The target is a GYD domain-containing protein from a Deltaproteobacteria bacterium.

Target sequence: MPVYVSLLRFTQQGVEAVKEQGSRMDRIKEAYRAAGGELIAYYATRGRYDGIAVYRMKDDAAAAAFCLAIMSKGNVRSETMRAFEEAEYREILGNLPS

Starting antibody Fv, with each chain numbered sequentially: VH: QVQLKQSDAELVKPGASVKISCKASGYTFTDYLMHWVKQKPEQGLDWIGYIDPEDGDTKYNEKFKDKVTLTADKSSSTASMHLNSLTSEDSAVYFCKRLDSDNAYWGQGTTLTVSS VL: DILMTQSHKFMSTSVGDRVSITCKASQDILLFLAWYQQKPGRSPKVLIYSARYRATGVPDRFTGSGSGTDFTLTISNVQSEDLTDYFCQQLFDEPQTFGVGTKLELK

The predicted pose of the binder on its target:
Amino acid sequence: MPVYVSLLRFTQQGVEAVKEQGSRMDRIKEAYRAAGGELIAYYATRGRYDGIAVYRMKDDAAAAAFCLAIMSKGNVRSETMRAFEEAEYREILGNLPS
Amino acid sequence: QVQLKQSDAELVKPGASVKISCKASGYTFTDYLMHWVKQKPEQGLDWIGYIDPEDGDTKYNEKFKDKVTLTADKSSSTASMHLNSLTSEDSAVYFCKRLDSDNAYWGQGTTLTVSS
Amino acid sequence: DILMTQSHKFMSTSVGDRVSITCKASQDILLFLAWYQQKPGRSPKVLIYSARYRATGVPDRFTGSGSGTDFTLTISNVQSEDLTDYFCQQLFDEPQTFGVGTKLELK
């Protein structure tokens, strides 16, 4: 399954919700499973972004739908990238035109 | 070999309380939410809610918040659903369920009959 | 709450036929729909997750399609063991909600 990286920023609503609900990592993992994917890693961060999620989804449409669903709840904004694991990247490099 | 084994069928009187249990095996119990679902003939399925066995965090469908209490025991890998003030409308088959990315695992169901 | 509507409670078919079972959501749920099969006295079995992907071990004759509000489970080359109940579930928002089901019967 393709890998994705989402860079997350809390909205004002999201900051307020985090205080009342605390860390709900298993709810977050459940959300990825409901979308047919799997959360590989999550890091809370300081600076421009508030979190980084690394996850697998079936394809780009599933990843896009998931990102739309989480943003539609109003607690986060995300910037999402398709990521290539080392084996995939080596294959891409091997197919470059000479 | 993910397995969810539920407690046996119950026959109870109106006004009583009952506990339905769901013992999990074949996976790390605390890594997944445990959902509960009610099925009545001809009325379909209703999502009751879930519990996070790691910390006891719960979410309830508004329809069931005054009827149902969900609990989980880490040491026995067992989730339980407590129903209070039983009426004939509570007669149903109740399932525990665990979601995965490409599958869902269901208990075998527990038939509850509320009869005077 | 998101209402999931299966317009046909019963559908008649013959072994070897192609049948399509529909499910409509009262609002856009993107791809967050699962299809289940349930035989009498048994637990539900997931057939399709995320509207279009077969769960592990599900035969190729089961296909899911649709997005947004309109979803279809198609069974090609219907087998005798397929003559049972099918229902959809949305996982977009809480409370999660189910269609009332469609029973597939022998014509």
């Amino acid at each position: 399954m393709p890998v994705y990286v989402s860079l997350l920023r809390f909205t004002q609503q999201g900051v307020e919700a985090v205080k009342e609900q605390g860390s709900r990592m298993d709810r977050i993992k459940e959300a990825y499973r409901a979308a047919g994917g799997e959360l590989i890693a999550y890091y809370a961060t300081r600076g421009r972004y508030d979190g980084i999620a690394v996850y697998r989804m079936k394809d780009d449409a599933a990843a896009a739908a998931f990102c739309l669903a989480i943003m539609s709840k109003g607690n986060v904004r995300s910037e999402t990238m398709r990521a290539f694991e080392e084996a995939e990247y080596r294959e891409i490099l091997g197919n470059l035109p000479s | 070999q993910v397995q969810l084994k539920q407690s046996d069928a119950e026959l109870v009187k109106p006004g009583a309380s009952v506990k339905i249990s769901c013992k999990a095996s074949g996976y790390t119990f605390t890594d997944y939410l445990m959902h509960w679902v009610k099925q009545k003939p001809e009325q379909g399925l209703d999502w009751i809610g879930y519990i996070d066995p790691e910390d006891g965090d719960t979410k309830y469908n508004e329809k069931f918040k005054d009827k149902v209490t969900l609990t989980a025991d880490k040491s026995s890998s067992t989730a339980s659903m407590h129903l209070n003030s039983l009426t004939s409308e509570d007669s149903a088959v109740y399932f525990c369920k665990r979601l995965d990315s490409d599958n869902a695992y269901w208990g075998q169901g527990t038939t509850l009959t509320v009869s005077s | 709450d998101i209402l999931m509507t299966q317009s046909h409670k019963f559908m008649s078919t013959s072994v070897g036929d192609r049948v399509s079972i529909t499910c409509k959501a009262s609002q856009d749920i993107l791809l967050f729909l699962a299809w289940y099969q349930q035989k009498p006295g048994r637990s539900p079995k997931v057939l399709i997750y995320s509207a279009r992907y077969r769960a592990t071990g599900v035969p190729d004759r089961f296909t899911g399609s649709g997005s947004g509000t309109d979803f279809t489970l198609t069974i090609s080359n219907v087998q005798s063991e397929d003559l049972t109940d099918y229902f959809c579930q949305q996982l977009f928002d809480e409370p999660q909600t189910f269609g009332v089901g469609t029973k597939l019967e022998l014509k």

All structures, and the effects of every sequence change, are inferred from computation rather than measured.

The first candidate carries light-chain p.Tyr53Arg and is predicted to bind far worse than the starting design, which remains the template. This CDR-L2 tyrosine rests against target Lys58 and hydrogen-bonds to target Asp59. Arginine keeps the first contact and turns the second into a salt bridge, but its positive charge may be poorly accommodated beside the lysine.

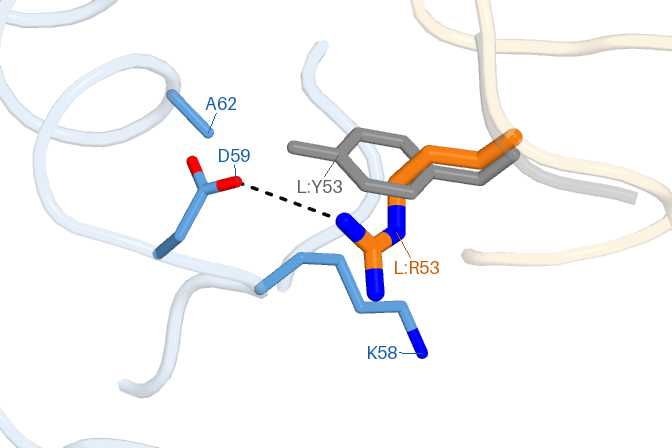
Light-chain p.Tyr53Arg near target Lys58, Asp59 and Ala62, with the old side chain gray, the new one orange and target residues blue. In every panel, a dashed line is a polar contact in that particular model; the description keeps to bonds found in a majority of the models.

Heavy-chain p.Tyr32Trp, in CDR-H1, leaves predicted affinity essentially unchanged and is not kept. Either ring lies against target Arg33, so the larger one finds no new partner. Elsewhere, light-chain Leu30 loses touch with target Leu68, and light-chain Phe92 loses its backbone hydrogen bond to target Lys73.

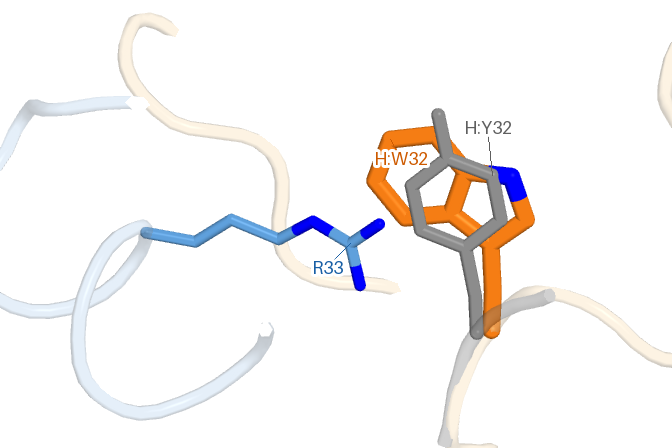
Heavy-chain p.Tyr32Trp beside target Arg33.

For heavy-chain p.Thr30Asp, the predicted effect is neutral, and the template stands. Threonine and aspartate both only graze target Asp26, which suggests that this CDR-H1 position is too peripheral for the added charge to matter. A salt bridge between heavy-chain Asp57 and target Arg24 disappears without evident cost.

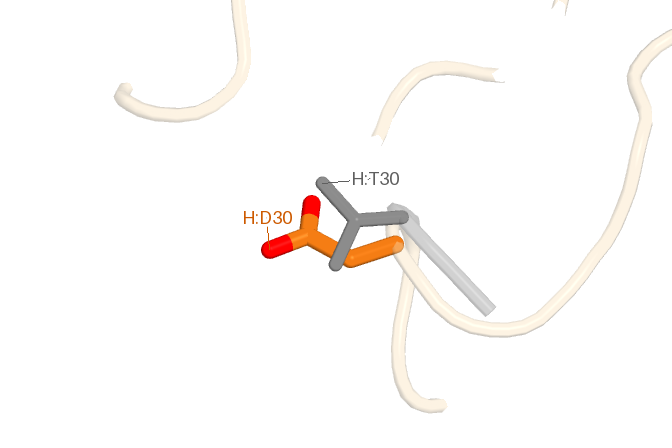
Heavy-chain p.Thr30Asp, with no target residue close enough to be drawn.

With heavy-chain p.Glu54Lys, predicted affinity increases, and this candidate becomes the template. The CDR-H2 glutamate makes only glancing contact with target Asp26, an acid like itself, whereas lysine forms a salt bridge with it. The charge reversal seems to outweigh the nearness of target Lys29 and the loss of contacts from heavy-chain Leu33 to target Asp26 and from light-chain Phe92 to target Lys73.

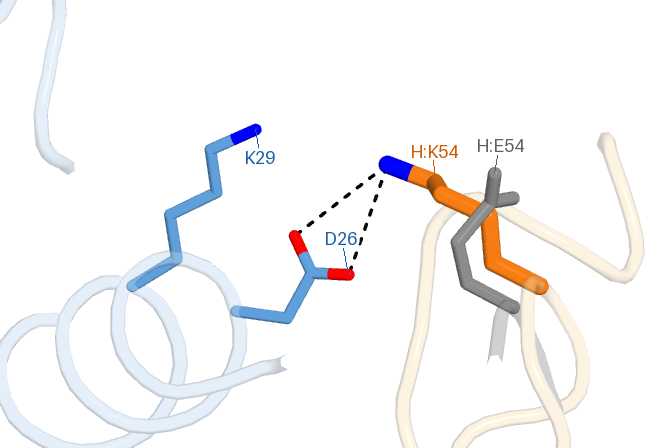
Heavy-chain p.Glu54Lys with target Asp26 and Lys29.

Heavy-chain p.Asp31Glu is neither favored nor disfavored by the calculation and is set aside. This CDR-H1 residue makes a backbone hydrogen bond with target Arg33, and lengthening the acidic side chain leaves that bond as it is.

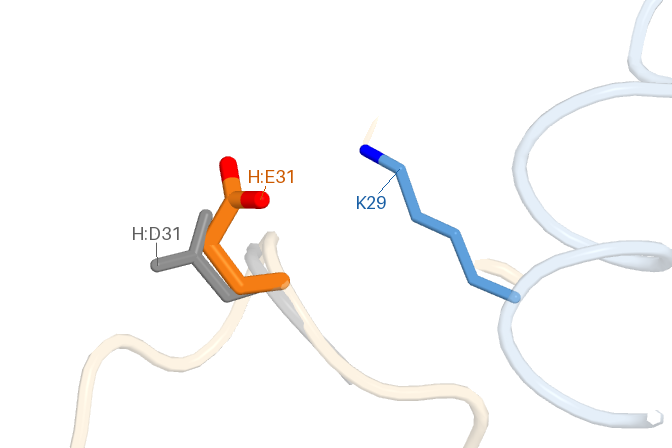
Heavy-chain p.Asp31Glu near target Lys29.

Predicted binding is stronger with heavy-chain p.Asp52Ile, which joins the template. In CDR-H2, the aspartate presses against the like charge of target Asp26. Isoleucine removes that clash and nestles among target Ser23, Asp26 and Arg27, while heavy-chain Leu33 and Lys54 also settle against target Asp26. Heavy-chain Tyr50, Thr58 and Lys59 loosen or lose their contacts with target Arg27, the last of them repulsive. Charge relief and a snug nonpolar fit probably both contribute.

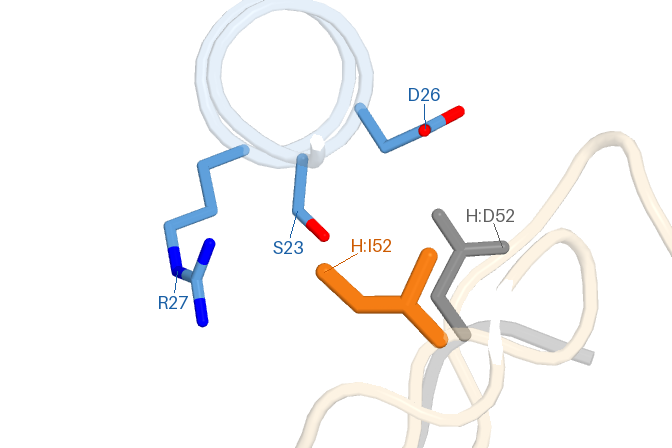
Heavy-chain p.Asp52Ile among target Ser23, Asp26 and Arg27.

At the same position, heavy-chain p.Ile52Trp is strongly disfavored by the calculation, so isoleucine stays. Tryptophan hydrogen-bonds to target Asp26 but gives up target Ser23 and Arg27. Heavy-chain Leu33 also parts from target Asp26, and heavy-chain Leu99 from target Arg33. The indole appears too bulky to sit here without disturbing its neighbors.

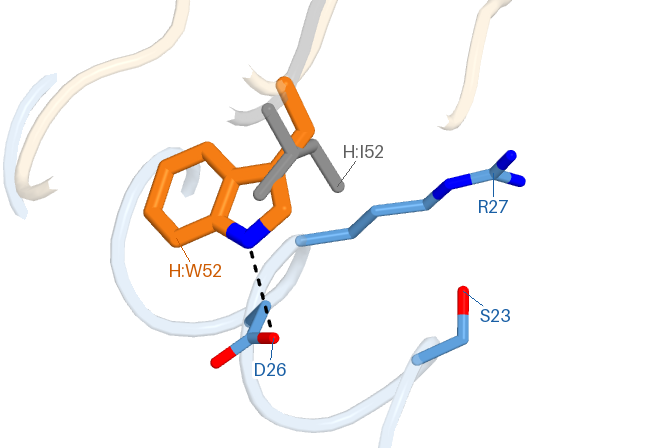
Heavy-chain p.Ile52Trp with target Ser23, Asp26 and Arg27.

Tried on the current template, heavy-chain p.Asp31Glu again makes no appreciable difference to predicted binding and is not retained. This time the glutamate reaches target Lys29 and adds a salt bridge to the backbone bond with target Arg33. Ion pairs at the edge of an interface often yield little because water competes for both charges, which may apply here.

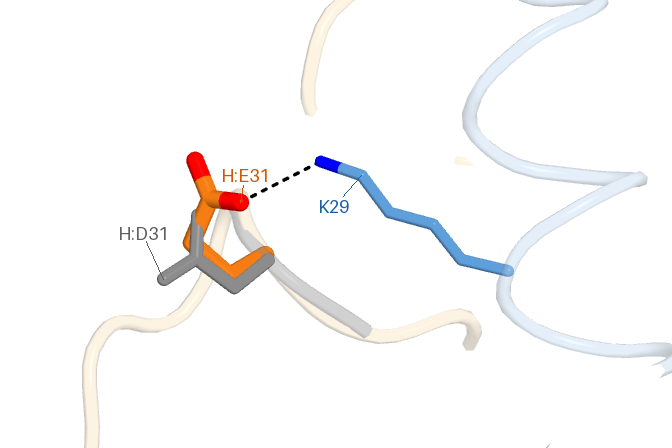
Heavy-chain p.Asp31Glu alongside target Lys29.

Predicted affinity decreases with heavy-chain p.Asp100Tyr, and the template is unchanged. The CDR-H3 aspartate only brushes target Arg33, and tyrosine makes no consistent contact with the target. The contacts explain little, though the acid may support the loop's shape or attract the arginine from a distance.

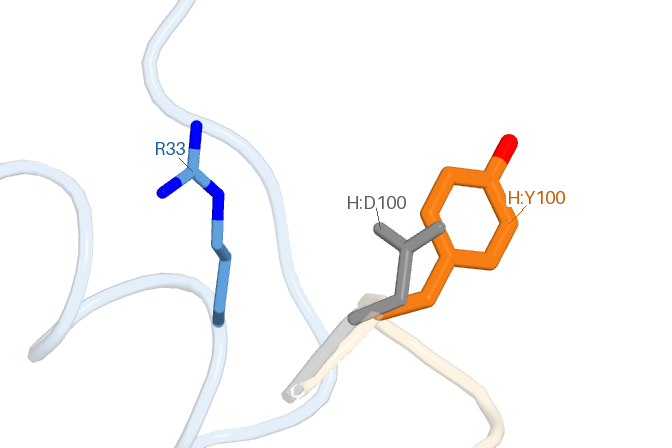
Heavy-chain p.Asp100Tyr near target Arg33.

The next candidate combines heavy-chain p.Asp31Glu and p.Asp55Thr with light-chain p.Tyr49Val. It is predicted to bind better, and all three substitutions enter the template. Heavy-chain Glu31 again pairs with target Lys29, and heavy-chain Thr55 preserves the aspartate's hydrogen bond to target Ser23 while removing a charge from CDR-H2. In the light-chain framework, valine gives up the tyrosine's contact with target Gly36 and just skims target Lys58. Heavy-chain Asp57 loses its salt bridge to target Arg27. Since p.Asp31Glu alone is neutral, the gain probably involves the other substitutions, but neither can be credited individually.

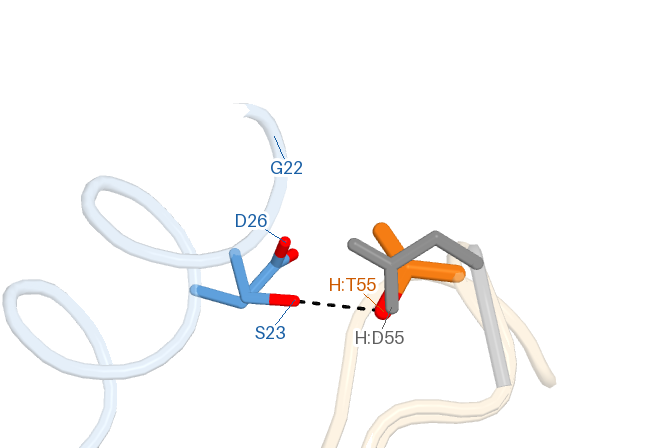
Heavy-chain p.Asp55Thr with target Gly22, Ser23 and Asp26.

Light-chain p.Tyr53Ala is predicted to bind about as well as the template and is not carried forward. Alanine still touches target Lys58 but abandons target Asp59, while light-chain Leu31 gains contact with target Ala61 and Ala62. The ring and its hydrogen bond thus look dispensable, suggesting that the earlier predicted penalty for arginine comes from what it introduces rather than from losing tyrosine.

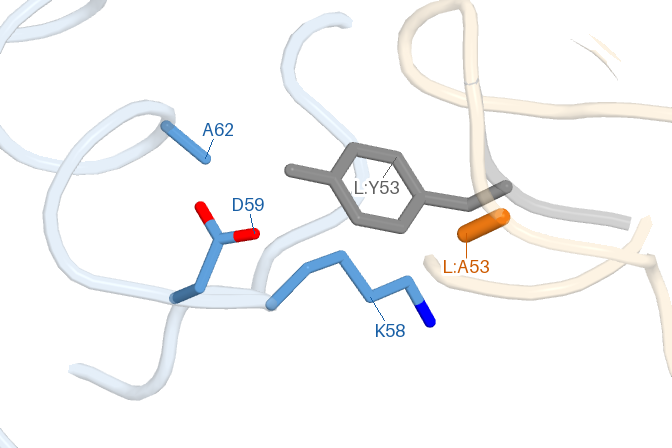
Light-chain p.Tyr53Ala near target Lys58, Asp59 and Ala62.

For light-chain p.Leu30Phe, the predicted effect is positive, and the template takes on the substitution. The CDR-L1 leucine covers Ala65, Leu68 and Ala69 of a target helix, and phenylalanine shifts along it to Leu68, Ala69 and Ser72. Light-chain Ser50, Tyr53 and Phe92 draw closer to target Ala35, Ala62 and Lys73, respectively, although light-chain Phe32 releases target Ala65. Small side chains leave this helical face open, which plausibly suits a broad, flat ring.

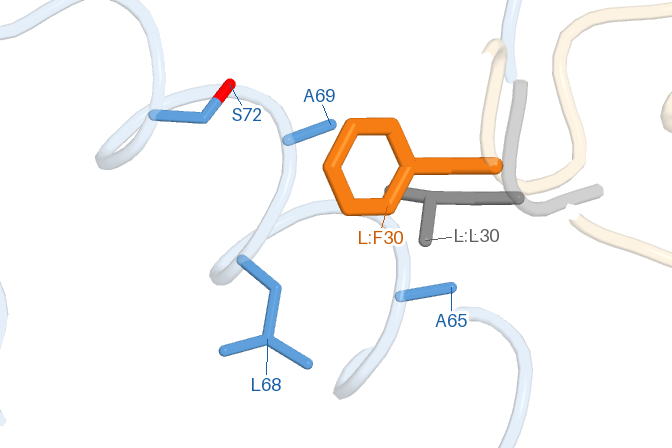
Light-chain p.Leu30Phe against target Ala65, Leu68, Ala69 and Ser72.

Heavy-chain p.Ile52Tyr is predicted to bind worse and is dropped. Like tryptophan, tyrosine touches target Asp26 but not Ser23 or Arg27. The salt bridge from heavy-chain Lys54 to target Asp26 and the hydrogen bond from heavy-chain Thr55 to target Ser23 break, and heavy-chain Asp57 approaches the like-charged target Asp26. A new salt bridge from light-chain Glu94 to target Arg27 apparently cannot offset the disturbance.

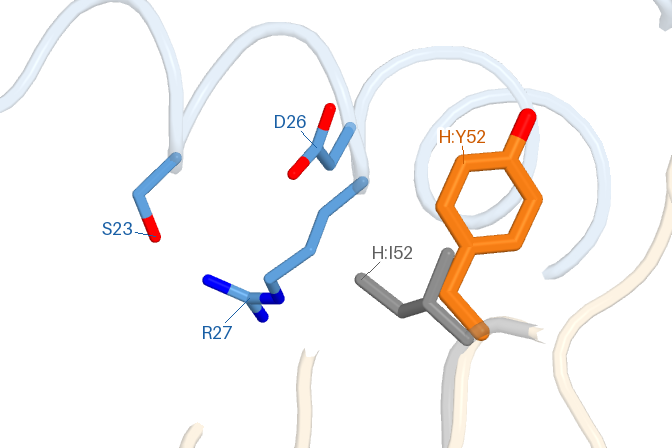
Heavy-chain p.Ile52Tyr beside target Ser23, Asp26 and Arg27.

With the reversion heavy-chain p.Ile52Asp, predicted affinity decreases sharply, and the template keeps isoleucine. The acid once more confronts target Asp26 and makes no contact with target Ser23 or Arg27. Heavy-chain Lys54 and Thr55 again lose their polar bonds, although heavy-chain Asp102 gains a salt bridge to target Lys58. Aspartate is small, so its charge and lack of nonpolar surface are the likelier causes.

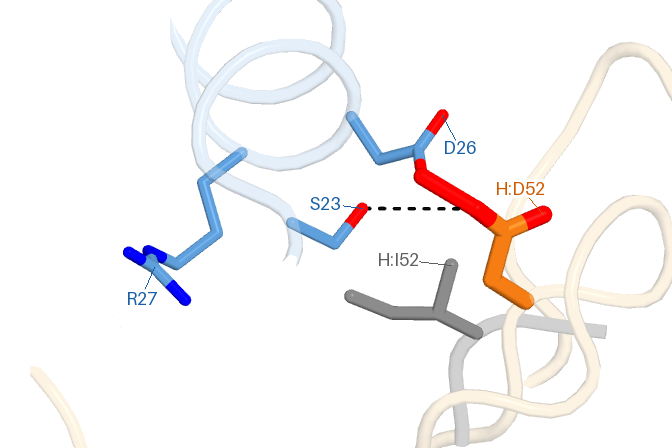
Heavy-chain p.Ile52Asp with target Ser23, Asp26 and Arg27.

Heavy-chain p.Ser101Tyr has little predicted effect and is not adopted. The CDR-H3 serine lies over the target's loop residues Gly36 and Gly37, whereas tyrosine touches Gly37 and Met1. There seems to be room for a ring, but it merely exchanges one contact for another.

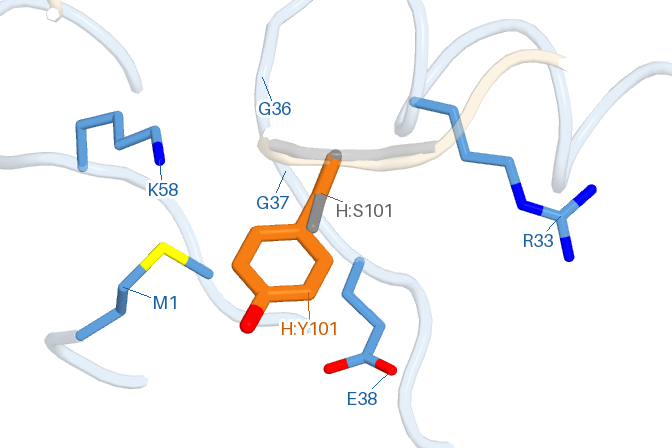
Heavy-chain p.Ser101Tyr with target Met1, Arg33, Gly36, Gly37, Glu38 and Lys58.

Predicted binding holds steady with heavy-chain p.Leu99Ile, and the template retains leucine. Both isomers sit against target Glu30, Arg33 and Ala34, so this CDR-H3 position appears to accept either branching pattern. Heavy-chain Ile52 slips away from target Ser23 with no clear consequence.

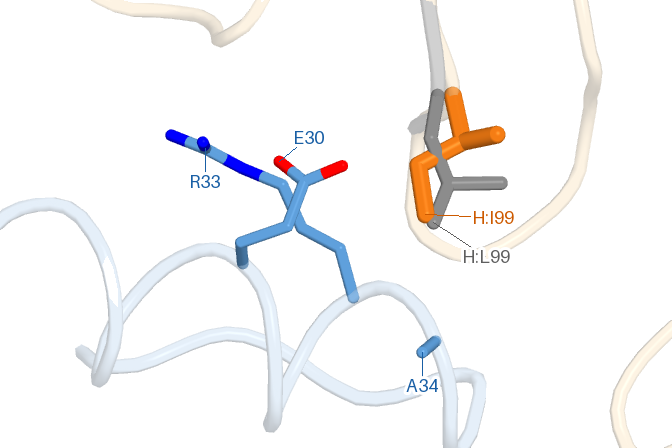
Heavy-chain p.Leu99Ile against target Glu30, Arg33 and Ala34.

A candidate bearing heavy-chain p.Tyr32Gln, p.Ile52Tyr and p.Asp57Ala shows much weaker predicted binding and is discarded. Glutamine replaces the ring's contact with target Arg33 by a hydrogen bond, tyrosine at position 52 again touches only target Asp26, and alanine forfeits the aspartate's hydrogen bond to target Ser23. Heavy-chain Glu31 loses its bond to target Arg33, and heavy-chain Leu33 and Lys54 lose their hold on target Asp26. The predicted loss exceeds that of p.Ile52Tyr alone, suggesting an added cost from one or both of the other substitutions.

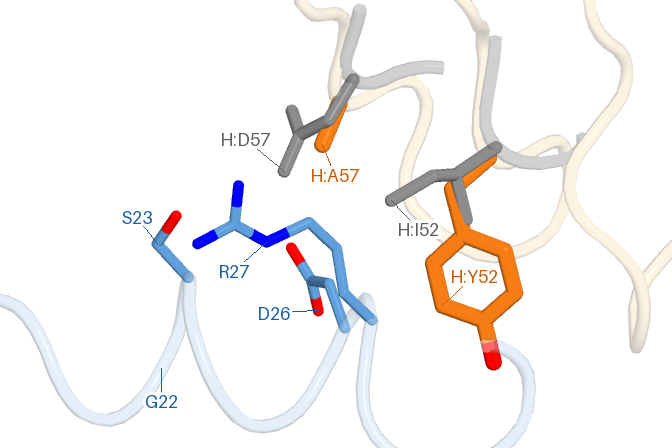
Heavy-chain p.Ile52Tyr and p.Asp57Ala near target Gly22, Ser23, Asp26 and Arg27.

Heavy-chain p.Leu33Pro and p.Asp57Ile, together with light-chain p.Leu31Ile, are disfavored by the calculation and are not kept. Proline retains target Glu30 but not Asp26, and isoleucine at heavy-chain position 57 touches target Ser23 without hydrogen-bonding to it. Heavy-chain Ile52 also loses target Arg27. Light-chain Ile31 meets target Ala62 and Ala65 just as leucine does, so the contacts point toward the heavy-chain substitutions, though no candidate separates them.

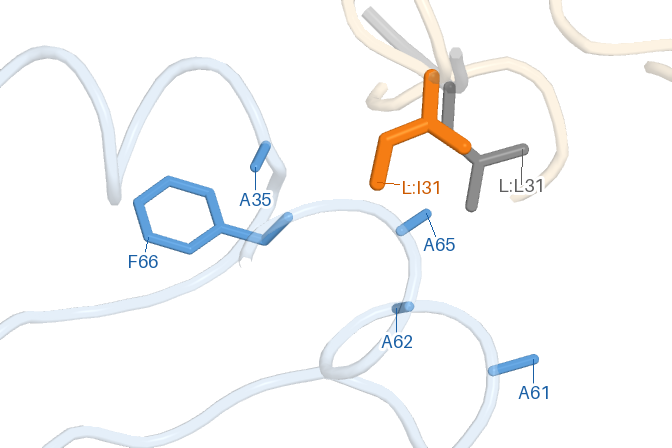
Light-chain p.Leu31Ile with target Ala35, Ala61, Ala62, Ala65 and Phe66.

The best design overall carries heavy-chain p.Asp31Glu, p.Asp52Ile, p.Glu54Lys and p.Asp55Thr, with light-chain p.Leu30Phe and p.Tyr49Val. It is predicted to bind far better than the starting design, and its interface is modelled with confidence.

Final sequences: VH: QVQLKQSDAELVKPGASVKISCKASGYTFTEYLMHWVKQKPEQGLDWIGYIIPKTGDTKYNEKFKDKVTLTADKSSSTASMHLNSLTSEDSAVYFCKRLDSDNAYWGQGTTLTVSS VL: DILMTQSHKFMSTSVGDRVSITCKASQDIFLFLAWYQQKPGRSPKVLIVSARYRATGVPDRFTGSGSGTDFTLTISNVQSEDLTDYFCQQLFDEPQTFGVGTKLELK

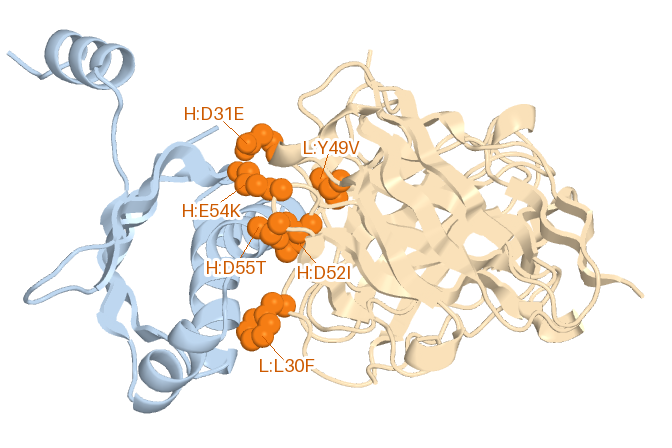
The final complex, with the target pale blue, the binder pale orange and side chains that differ from the start shown as orange spheres.

Against this target, the predictions favor a heavy chain fitted to the helix running through target Asp26, Arg27, Glu30 and Arg33. The clearest preferences surround target Asp26: a compact, branched, nonpolar side chain at heavy-chain position 52 and a positive charge at position 54. In the best model, heavy-chain Thr55 and Asp57 hydrogen-bond to target Ser23, His35 to target Glu30 and Tyr50 to target Arg27. The same helix is covered by heavy-chain Leu33, an aromatic ring at position 32 and leucine or isoleucine at position 99.

On the light chain, the predictions favor nonpolar coverage of the target's alanine-rich surface, with phenylalanine preferred to leucine at position 30, opposite target Leu68, Ala69 and Ser72. Light-chain Leu31, Phe32, Leu91 and Phe92 complete this patch, although none is tested alone.

The calculations disfavor an acid or a large aromatic at heavy-chain position 52, tyrosine at heavy-chain position 100 and arginine at light-chain position 53. They offer little reward for larger side chains at heavy-chain positions 31, 32 and 101, and an added salt bridge does not by itself ensure stronger predicted binding.